Researcher: A phenylalanine flanked by acidic residues sits in a loop of our target, a NUDIX hydrolase, at the site where an 80-residue minibinder is modelled.

The target sequence is: MVRYKNPEPTADVIIETRDEEGRDAVYLIRRKNFPPGWALPGGFVDYGETVENAAVREAREETGLEVKLKYLLGVYSDPNRDPRGHRISCVYVAEVVGGSPGAADDAADLKKFALDSLPPDDEIAFDHSRILKDYLRARSSRR

The starting binder is: GIFDRTGFTSDEEYEAKQKAQAIVRMAAEGASPGQIAAALAQLTPDQRYVAEYYLEAYLAARDDPDAIDPNDPDDRRRRQ

This is the structural model for those sequences.
Amino acid sequence: MVRYKNPEPTADVIIETRDEEGRDAVYLIRRKNFPPGWALPGGFVDYGETVENAAVREAREETGLEVKLKYLLGVYSDPNRDPRGHRISCVYVAEVVGGSPGAADDAADLKKFALDSLPPDDEIAFDHSRILKDYLRARSSRR
Amino acid sequence: GIFDRTGFTSDEEYEAKQKAQAIVRMAAEGASPGQIAAALAQLTPDQRYVAEYYLEAYLAARDDPDAIDPNDPDDRRRRQ
């Protein structure tokens, strides 16, 4: 039986924090697999799950942090944004409300980046460099 | 980084990366070397430089038997 080929929904999270010097920062995760580089925490929306619940769950699973979503930054849907397949991302901005960084299996590769010292674009996976630029722009408008 | 050598604006960097990722997806889906070469030939020289860089990174990573990413949908689906 032939099934329709549909894009797959994902959720990614910009988790706001402060670094040890008190600068505004976000968490990124170092990928080991293709594509390599830094990425926002996130992953697939499971069947029967809301995108909001997926964002919170993926943040917990990947960082050990409990987050509260602040707002939807945007939906990123370019068919080529992910070289592994056609994946749509709903990207949320969130604040930390609990948990401990390093509690998750992948948290050893978790790092805070000050907003004025984000990695170069070619070290950021997928379209996440564009997402972070949109975030900086949105943040300036909301301040 | 690879964008430092191109002189691209931010929008041009985004476009080059999207084109590079499309080429990588062709390779991941089994496109022949000739099909990949034809697609690369339609890019500008700077776009092709970016695409070849991403393609080389993809091929190196694909051959690593220990490269498992829990966030990779293919890895998650195989495990679930």

How do they fit together?

Modeller: That phenylalanine is target F126. Binder helix 1 runs past it and along the target loop from D78 to G85, while helix 3 meets target F34. All structures and outcomes here are computed, with effects on binding inferred from predicted interfaces rather than measured. Each round makes a swap in the parent sequence, meaning the best design so far.

Researcher: Binder D4, in the opening loop, has no steady contact with the target. What does D4→K do?

Modeller: Predicted binding is about the same, so the parent sequence stays. The lysine finds no partner either. Binder I2, F3 and A61 lose some packing, at no evident cost.

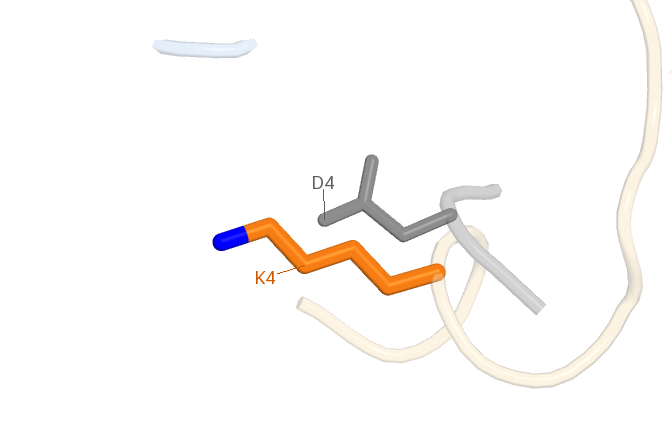
Binder swap D4→K, with no target residue near enough to draw; close-ups show the old side chain in gray, the new one in orange and target residues in blue. The close-ups each come from a single predicted structure, whose polar contacts are dashed; a bond that most other predictions lack is treated as absent in the text.

Researcher: Binder Q18, in helix 1, hydrogen-bonds to target D78 and rests against D78 and N80. What about Q18→T?

Modeller: The variant is expected to bind about equally well, and Q18 stays. Threonine still touches target N80, but neither it nor binder Y14 hydrogen-bonds to D78, which suggests those bonds are dispensable.

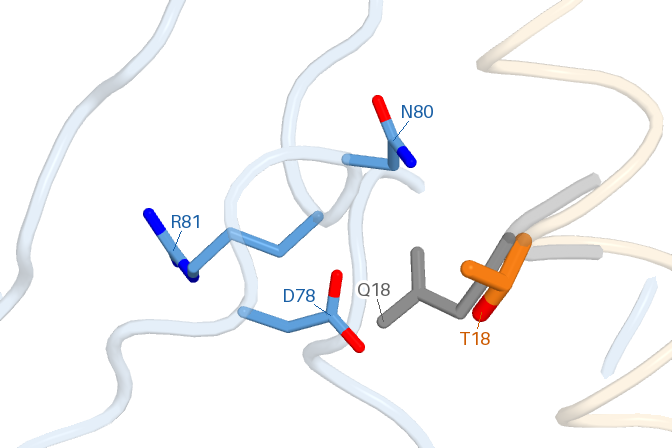
Binder swap Q18→T, with target D78, N80 and R81.

Researcher: Binder D69 lies in the loop after helix 3, against target N33. How does D69→T fare?

Modeller: No real change in binding is predicted, and the swap is left behind. Threonine leans on target K32 instead, apparently an even trade.

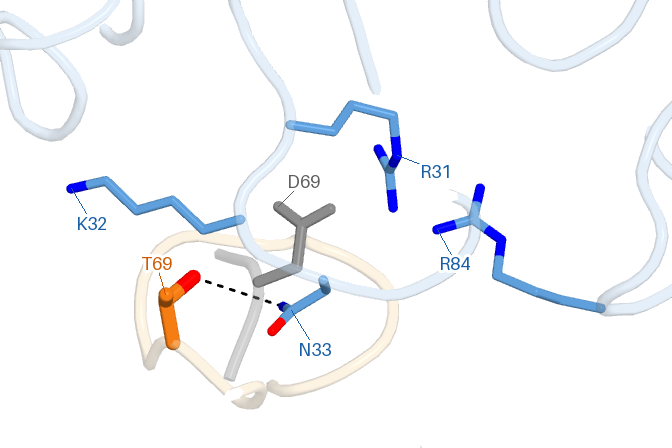
Binder swap D69→T, with target R31, K32, N33 and R84.

Researcher: And D69→L, putting a hydrophobic side chain where the aspartate meets target N33?

Modeller: Expected binding is again similar, so D69 remains. Leucine has no steady partner and the pose shifts: binder P70 comes against target F34 and R84, while binder K17 loses its packing on F126. Those changes may offset each other.

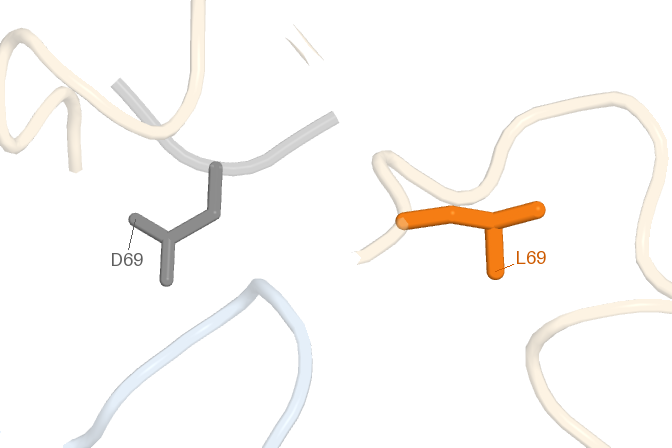
Binder swap D69→L, with the old binder laid onto the new pose and no target residue near enough to draw.

Researcher: Binder A28, in helix 1, makes no lasting target contact. What happens with A28→K?

Modeller: This is expected to be a stronger binder, and it becomes the parent sequence. Lysine lies against target R84 and the pose shifts. Binder D69 gains a salt bridge to R84 and binder N71 a backbone hydrogen bond to target R87, while binder F3 and A61 lose some packing. Lysine and arginine are both positive, so the benefit probably comes from the longer side chain's reach or from the adjusted pose.

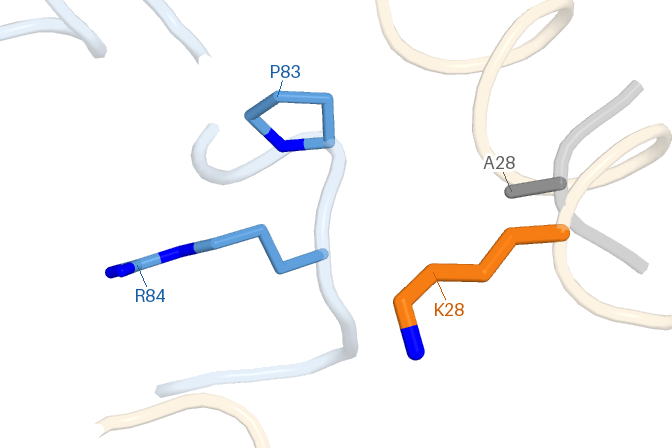
Binder swap A28→K, with target P83 and R84.

Researcher: Binder Q21, in helix 1, hydrogen-bonds to the backbone of target N80 and R81 and touches P83. What of Q21→Y?

Modeller: A stronger binder is expected, and Y21 joins the parent sequence. The ring nestles against target N80, R81, D82, P83 and F126, and the tyrosine hydrogen-bonds to the F126 backbone. Nearby, binder Q18 switches its hydrogen bond from target D78 to the R81 backbone, and binder K17 stops packing against F126. The likely gain is a broad, flat side chain bridging two target loops.

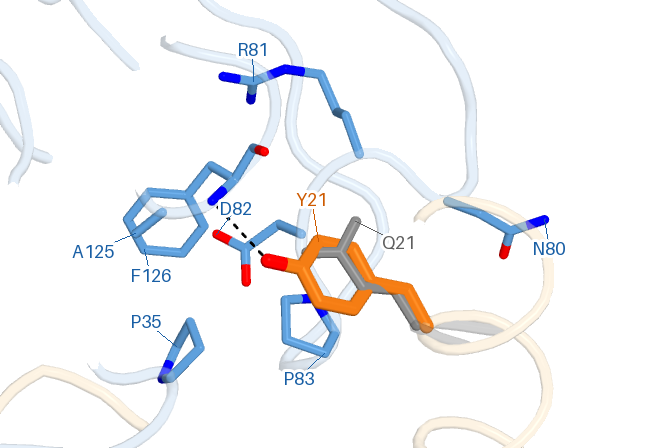
Binder swap Q21→Y, with target residues including N80, R81, D82, P83 and F126.

Researcher: Binder Y14, also in helix 1, hydrogen-bonds to target D78 and lies against R130. Does Y14→D matter?

Modeller: Predicted binding holds level, and Y14 is retained. Aspartate forms a salt bridge with target R130, and binder S10 gains a hydrogen bond to that arginine, while binder Q18 loses its bond to target R81. The charge pairing may make up for the missing ring.

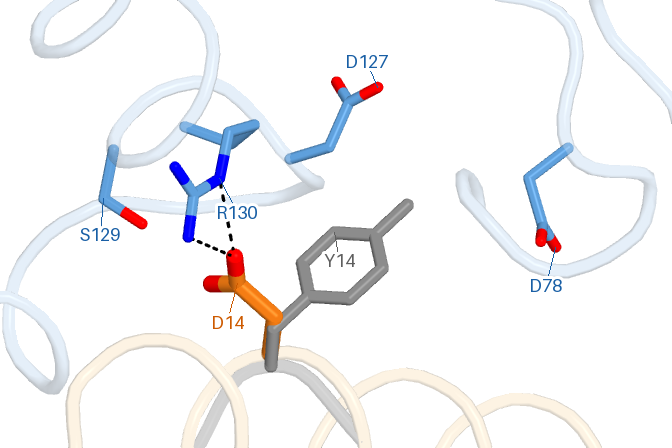
Binder swap Y14→D, with target D78, D127, S129 and R130.

Researcher: In helix 3, binder A57 now touches target F34. What comes of A57→F?

Modeller: It is expected to be a weaker binder, so alanine stays. Phenylalanine touches target P36 as well as F34, so the contacts alone don't explain the loss. Possibly the ring is too bulky to sit comfortably between the helix and this loop.

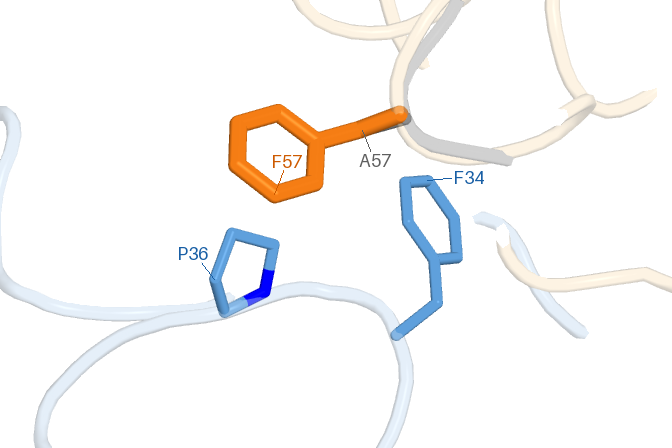
Binder swap A57→F, with target F34 and P36.

Researcher: Back at binder Y14, which meets target D78 and R130, how does Y14→W compare?

Modeller: It is predicted to bind much like the parent sequence and isn't kept. Tryptophan spreads over target R81, D127 and R130, and binder Q18 moves its hydrogen bond from R81 back to target D78. Tyrosine, aspartate and tryptophan all reach R130, which may be why such different side chains serve.

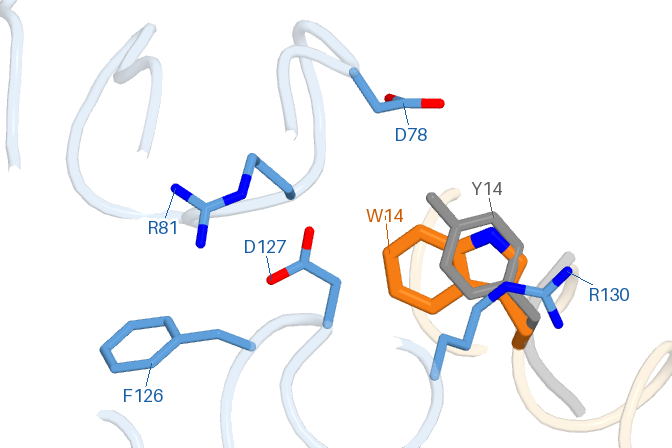
Binder swap Y14→W, with target D78, R81, F126, D127 and R130.

Researcher: Binder G1 only grazes target D122. What does G1→Q bring?

Modeller: Expected binding is essentially unchanged, and G1 stays. Glutamine merely brushes target D122 and E123, probably because the chain end is too loose to hold a contact.

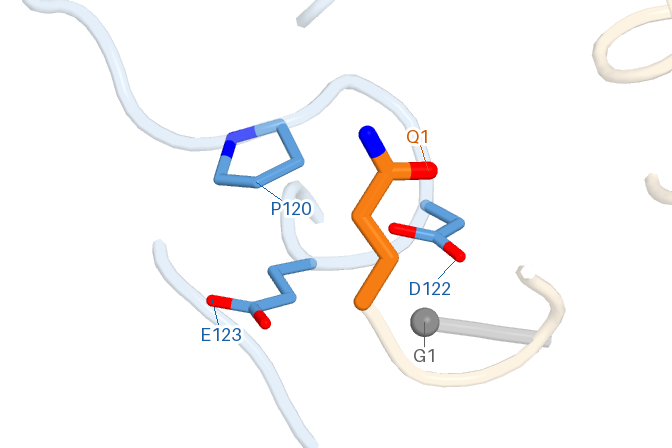
Binder swap G1→Q, with target P120, D122 and E123.

Researcher: Binder V24, in helix 1, sits against target F34 and P83. What about V24→M?

Modeller: That variant is expected to be a far weaker binder and is dropped. Methionine touches the same target residues, and binder N71 loses its backbone hydrogen bond to target R87. That hardly accounts for so large a fall. Compact valine may fit a space that the longer methionine crowds.

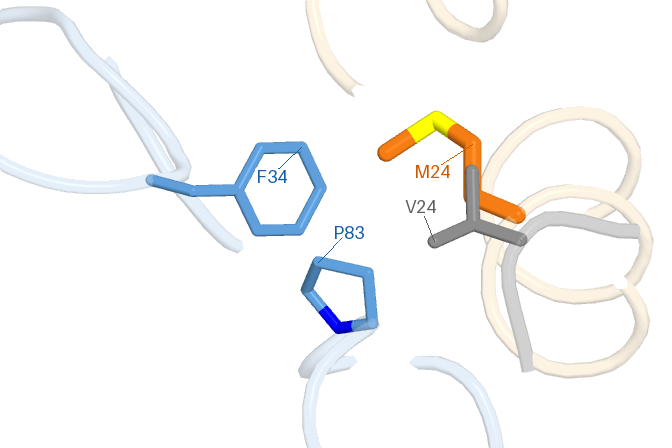
Binder swap V24→M, with target F34 and P83.

Researcher: This round is I68→N, at a binder loop residue that skims target N33. What follows?

Modeller: Binding is predicted to be comparable, so I68 remains. Asparagine makes no steady contact. Binder D69 lets go of target N33 and R84, and binder N71 of target R87, while binder Q18 gains packing on target N80. Those loop contacts seem to count for little, which also argues against the N71 bond explaining the methionine result.

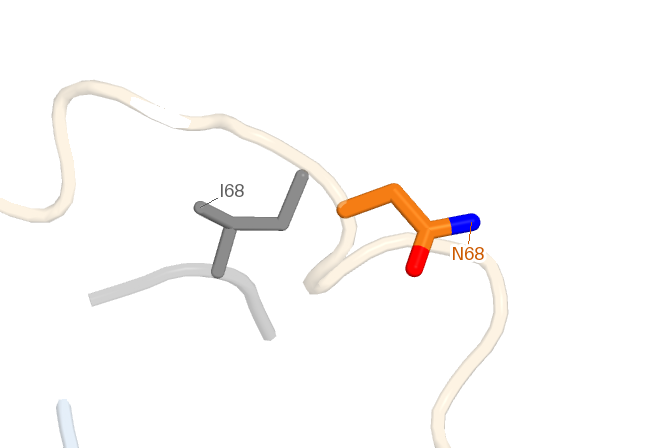
Binder swap I68→N, with the old binder laid onto the new pose and no target residue near enough to draw.

Researcher: Binder Y21 lies between target F126 and the stretch from N80 to P83, hydrogen-bonding to the F126 backbone. What if Y21→F removes its hydroxyl?

Modeller: An equally good binder is expected, or nearly so, and tyrosine is retained. Phenylalanine loses the hydrogen bond and the contact with target D82 but still meets N80, R81, P83 and F126. That points to the ring as the main contributor.

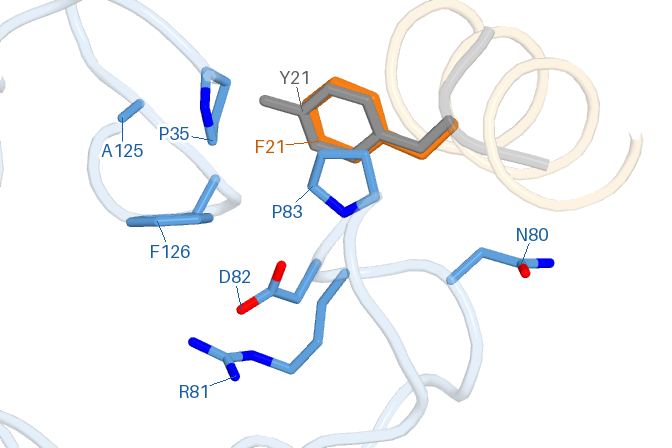
Binder swap Y21→F, with target residues including N80, R81, P83 and F126.

Researcher: Binder R25, in helix 1, hydrogen-bonds to the backbone of target P79 and lies along P83, G85 and H86. How does R25→Y do?

Modeller: Predicted binding hardly moves, and R25 stays. Tyrosine settles on target R84 and G85 in a shifted pose. Binder D75 gains a hydrogen bond to target N33, while binder D69 and N71 lose their links to target R84 and R87. The two arrangements appear to be worth about the same.

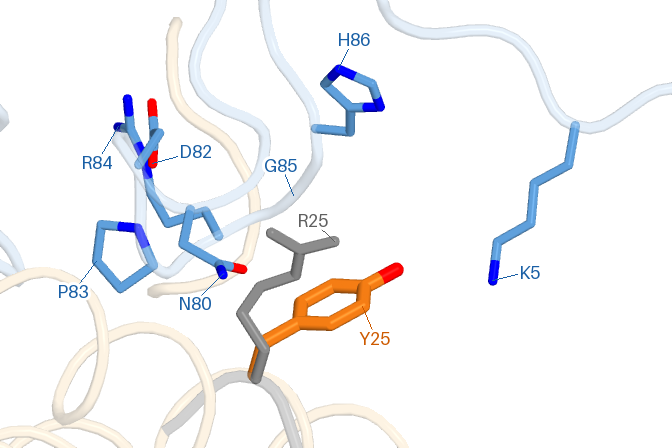
Binder swap R25→Y, with target residues including N80, P83, R84, G85 and H86.

Researcher: Binder S10, early in helix 1, hydrogen-bonds to target K133. What is the effect of S10→E?

Modeller: Little difference in binding is expected, so serine remains. Glutamate forms a salt bridge with target K133 but also comes near target D121, and the attraction and repulsion plausibly cancel.

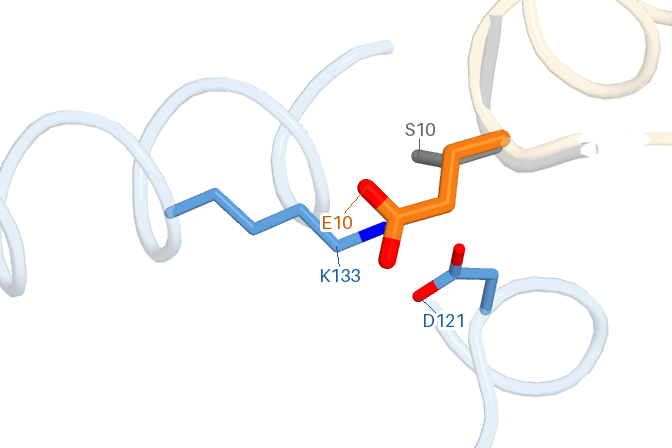
Binder swap S10→E, with target D121 and K133.

Researcher: Binder K17, in helix 1, hydrogen-bonds to the backbone of target I124 and F126. What happens with K17→F?

Modeller: A far weaker binder is expected, and lysine stays. The variant has no reliable modelled placement, so its contacts can't be read. Lysine's amino group probably anchors the helix on backbone carbonyls, to which phenylalanine's ring cannot donate such hydrogen bonds.

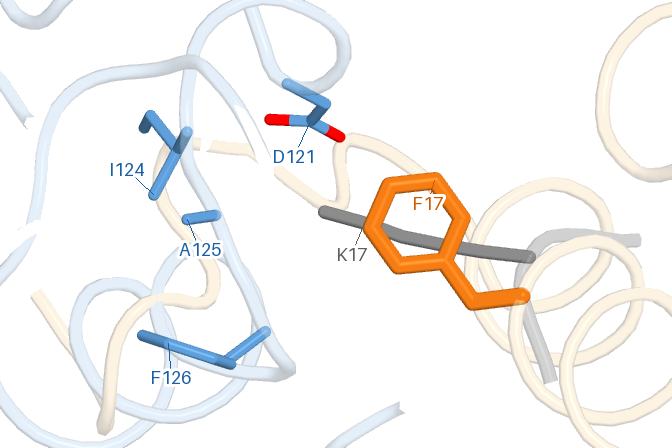
Binder swap K17→F, laid onto the earlier design's pose, with target D121, I124, A125 and F126.

Researcher: Binder E13, in helix 1, sits near target D121, which is also negative. What does E13→L do?

Modeller: It is expected to be a far stronger binder and becomes the parent sequence. Leucine rests against target D121 and D122, and binder Y53 gains a contact with target P36. The swap likely removes charge repulsion while adding packing, though this round can't separate the two effects.

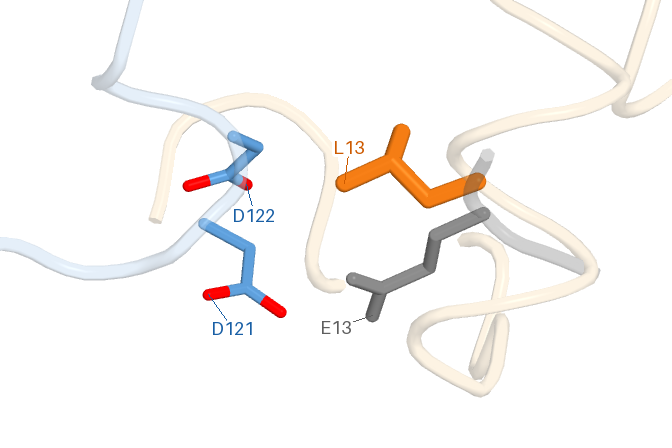
Binder swap E13→L, with target D121 and D122.

Researcher: Binder Y21 still spans target F126 and the loop around P83. How about Y21→K?

Modeller: With lysine there, the design is expected to be a far weaker binder, so Y21 is kept. The predicted complex is too uncertain to assign contacts. A flexible, charged chain presumably can't replace the ring's flat surface, and it may be unwelcome beside target R81.

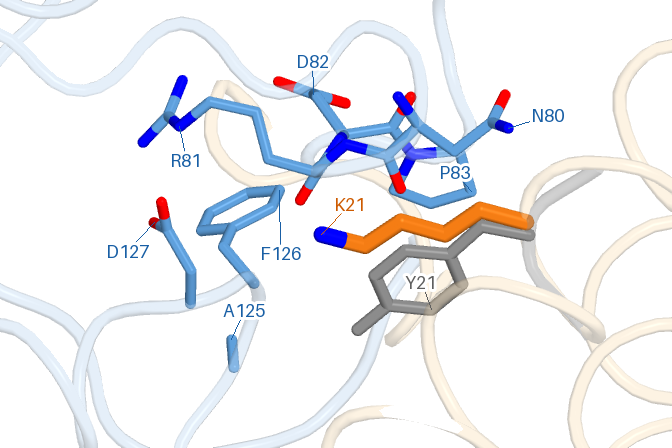
Binder swap Y21→K, laid onto the earlier design's pose, with target residues including R81, D82, P83 and F126.

Researcher: Binder A67, in the loop after helix 3, makes glancing contact with target N33. And A67→S?

Modeller: Predicted binding is about as before, and alanine stays. Serine also just brushes target N33, so its hydroxyl seems to add nothing.

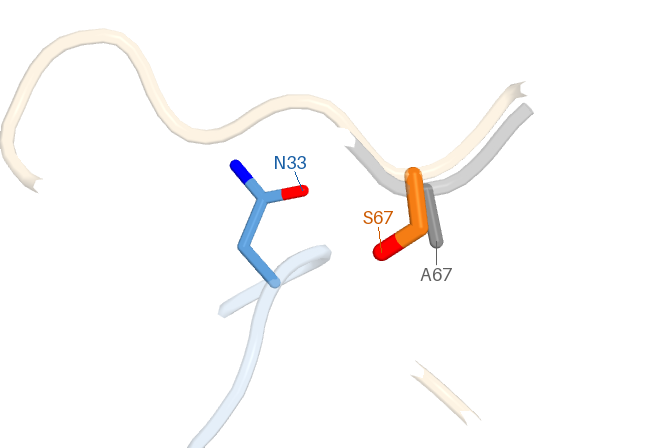
Binder swap A67→S, with target N33.

Researcher: Which design comes out best overall?

Modeller: The one carrying A28→K, Q21→Y and E13→L. It is expected to be a far stronger binder than the start, and its interface is predicted with confidence.

Its sequence is: GIFDRTGFTSDELYEAKQKAYAIVRMAKEGASPGQIAAALAQLTPDQRYVAEYYLEAYLAARDDPDAIDPNDPDDRRRRQ

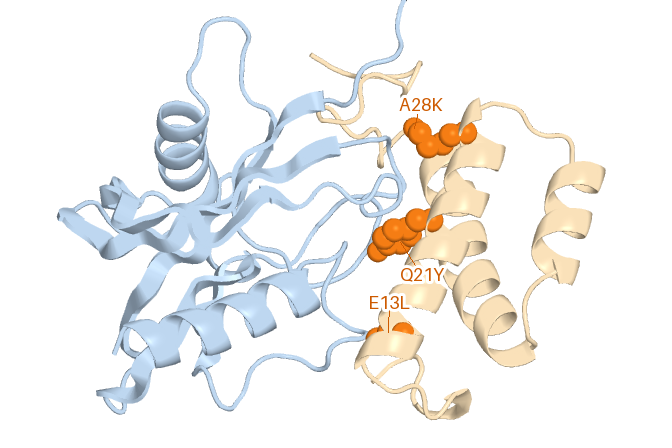
The whole final complex, with the target in pale blue, the binder in pale orange and the side chains that differ from the start as orange spheres.

Researcher: So what does this target want from a binder?

Modeller: The predictions favor an interface carried by binder helix 1. Position 13 does better with uncharged leucine than with glutamate beside target D121 and D122. Position 17 favors lysine, donating hydrogen bonds to the backbone of target I124 and F126. Position 21 favors an aromatic ring, tyrosine or phenylalanine, between target F126 and the loop from N80 to P83. Compact valine suits position 24, against target F34 and P83, and lysine at 28 reaches target R84 where alanine does not.

They disfavor extra bulk facing target F34, whether methionine at binder position 24 or phenylalanine at 57, as well as an acid at 13, phenylalanine at 17 and lysine at 21. Binder positions 10, 14, 18 and 25 and the loops at either end tolerate the swaps tried without any predicted gain, even where a new salt bridge forms.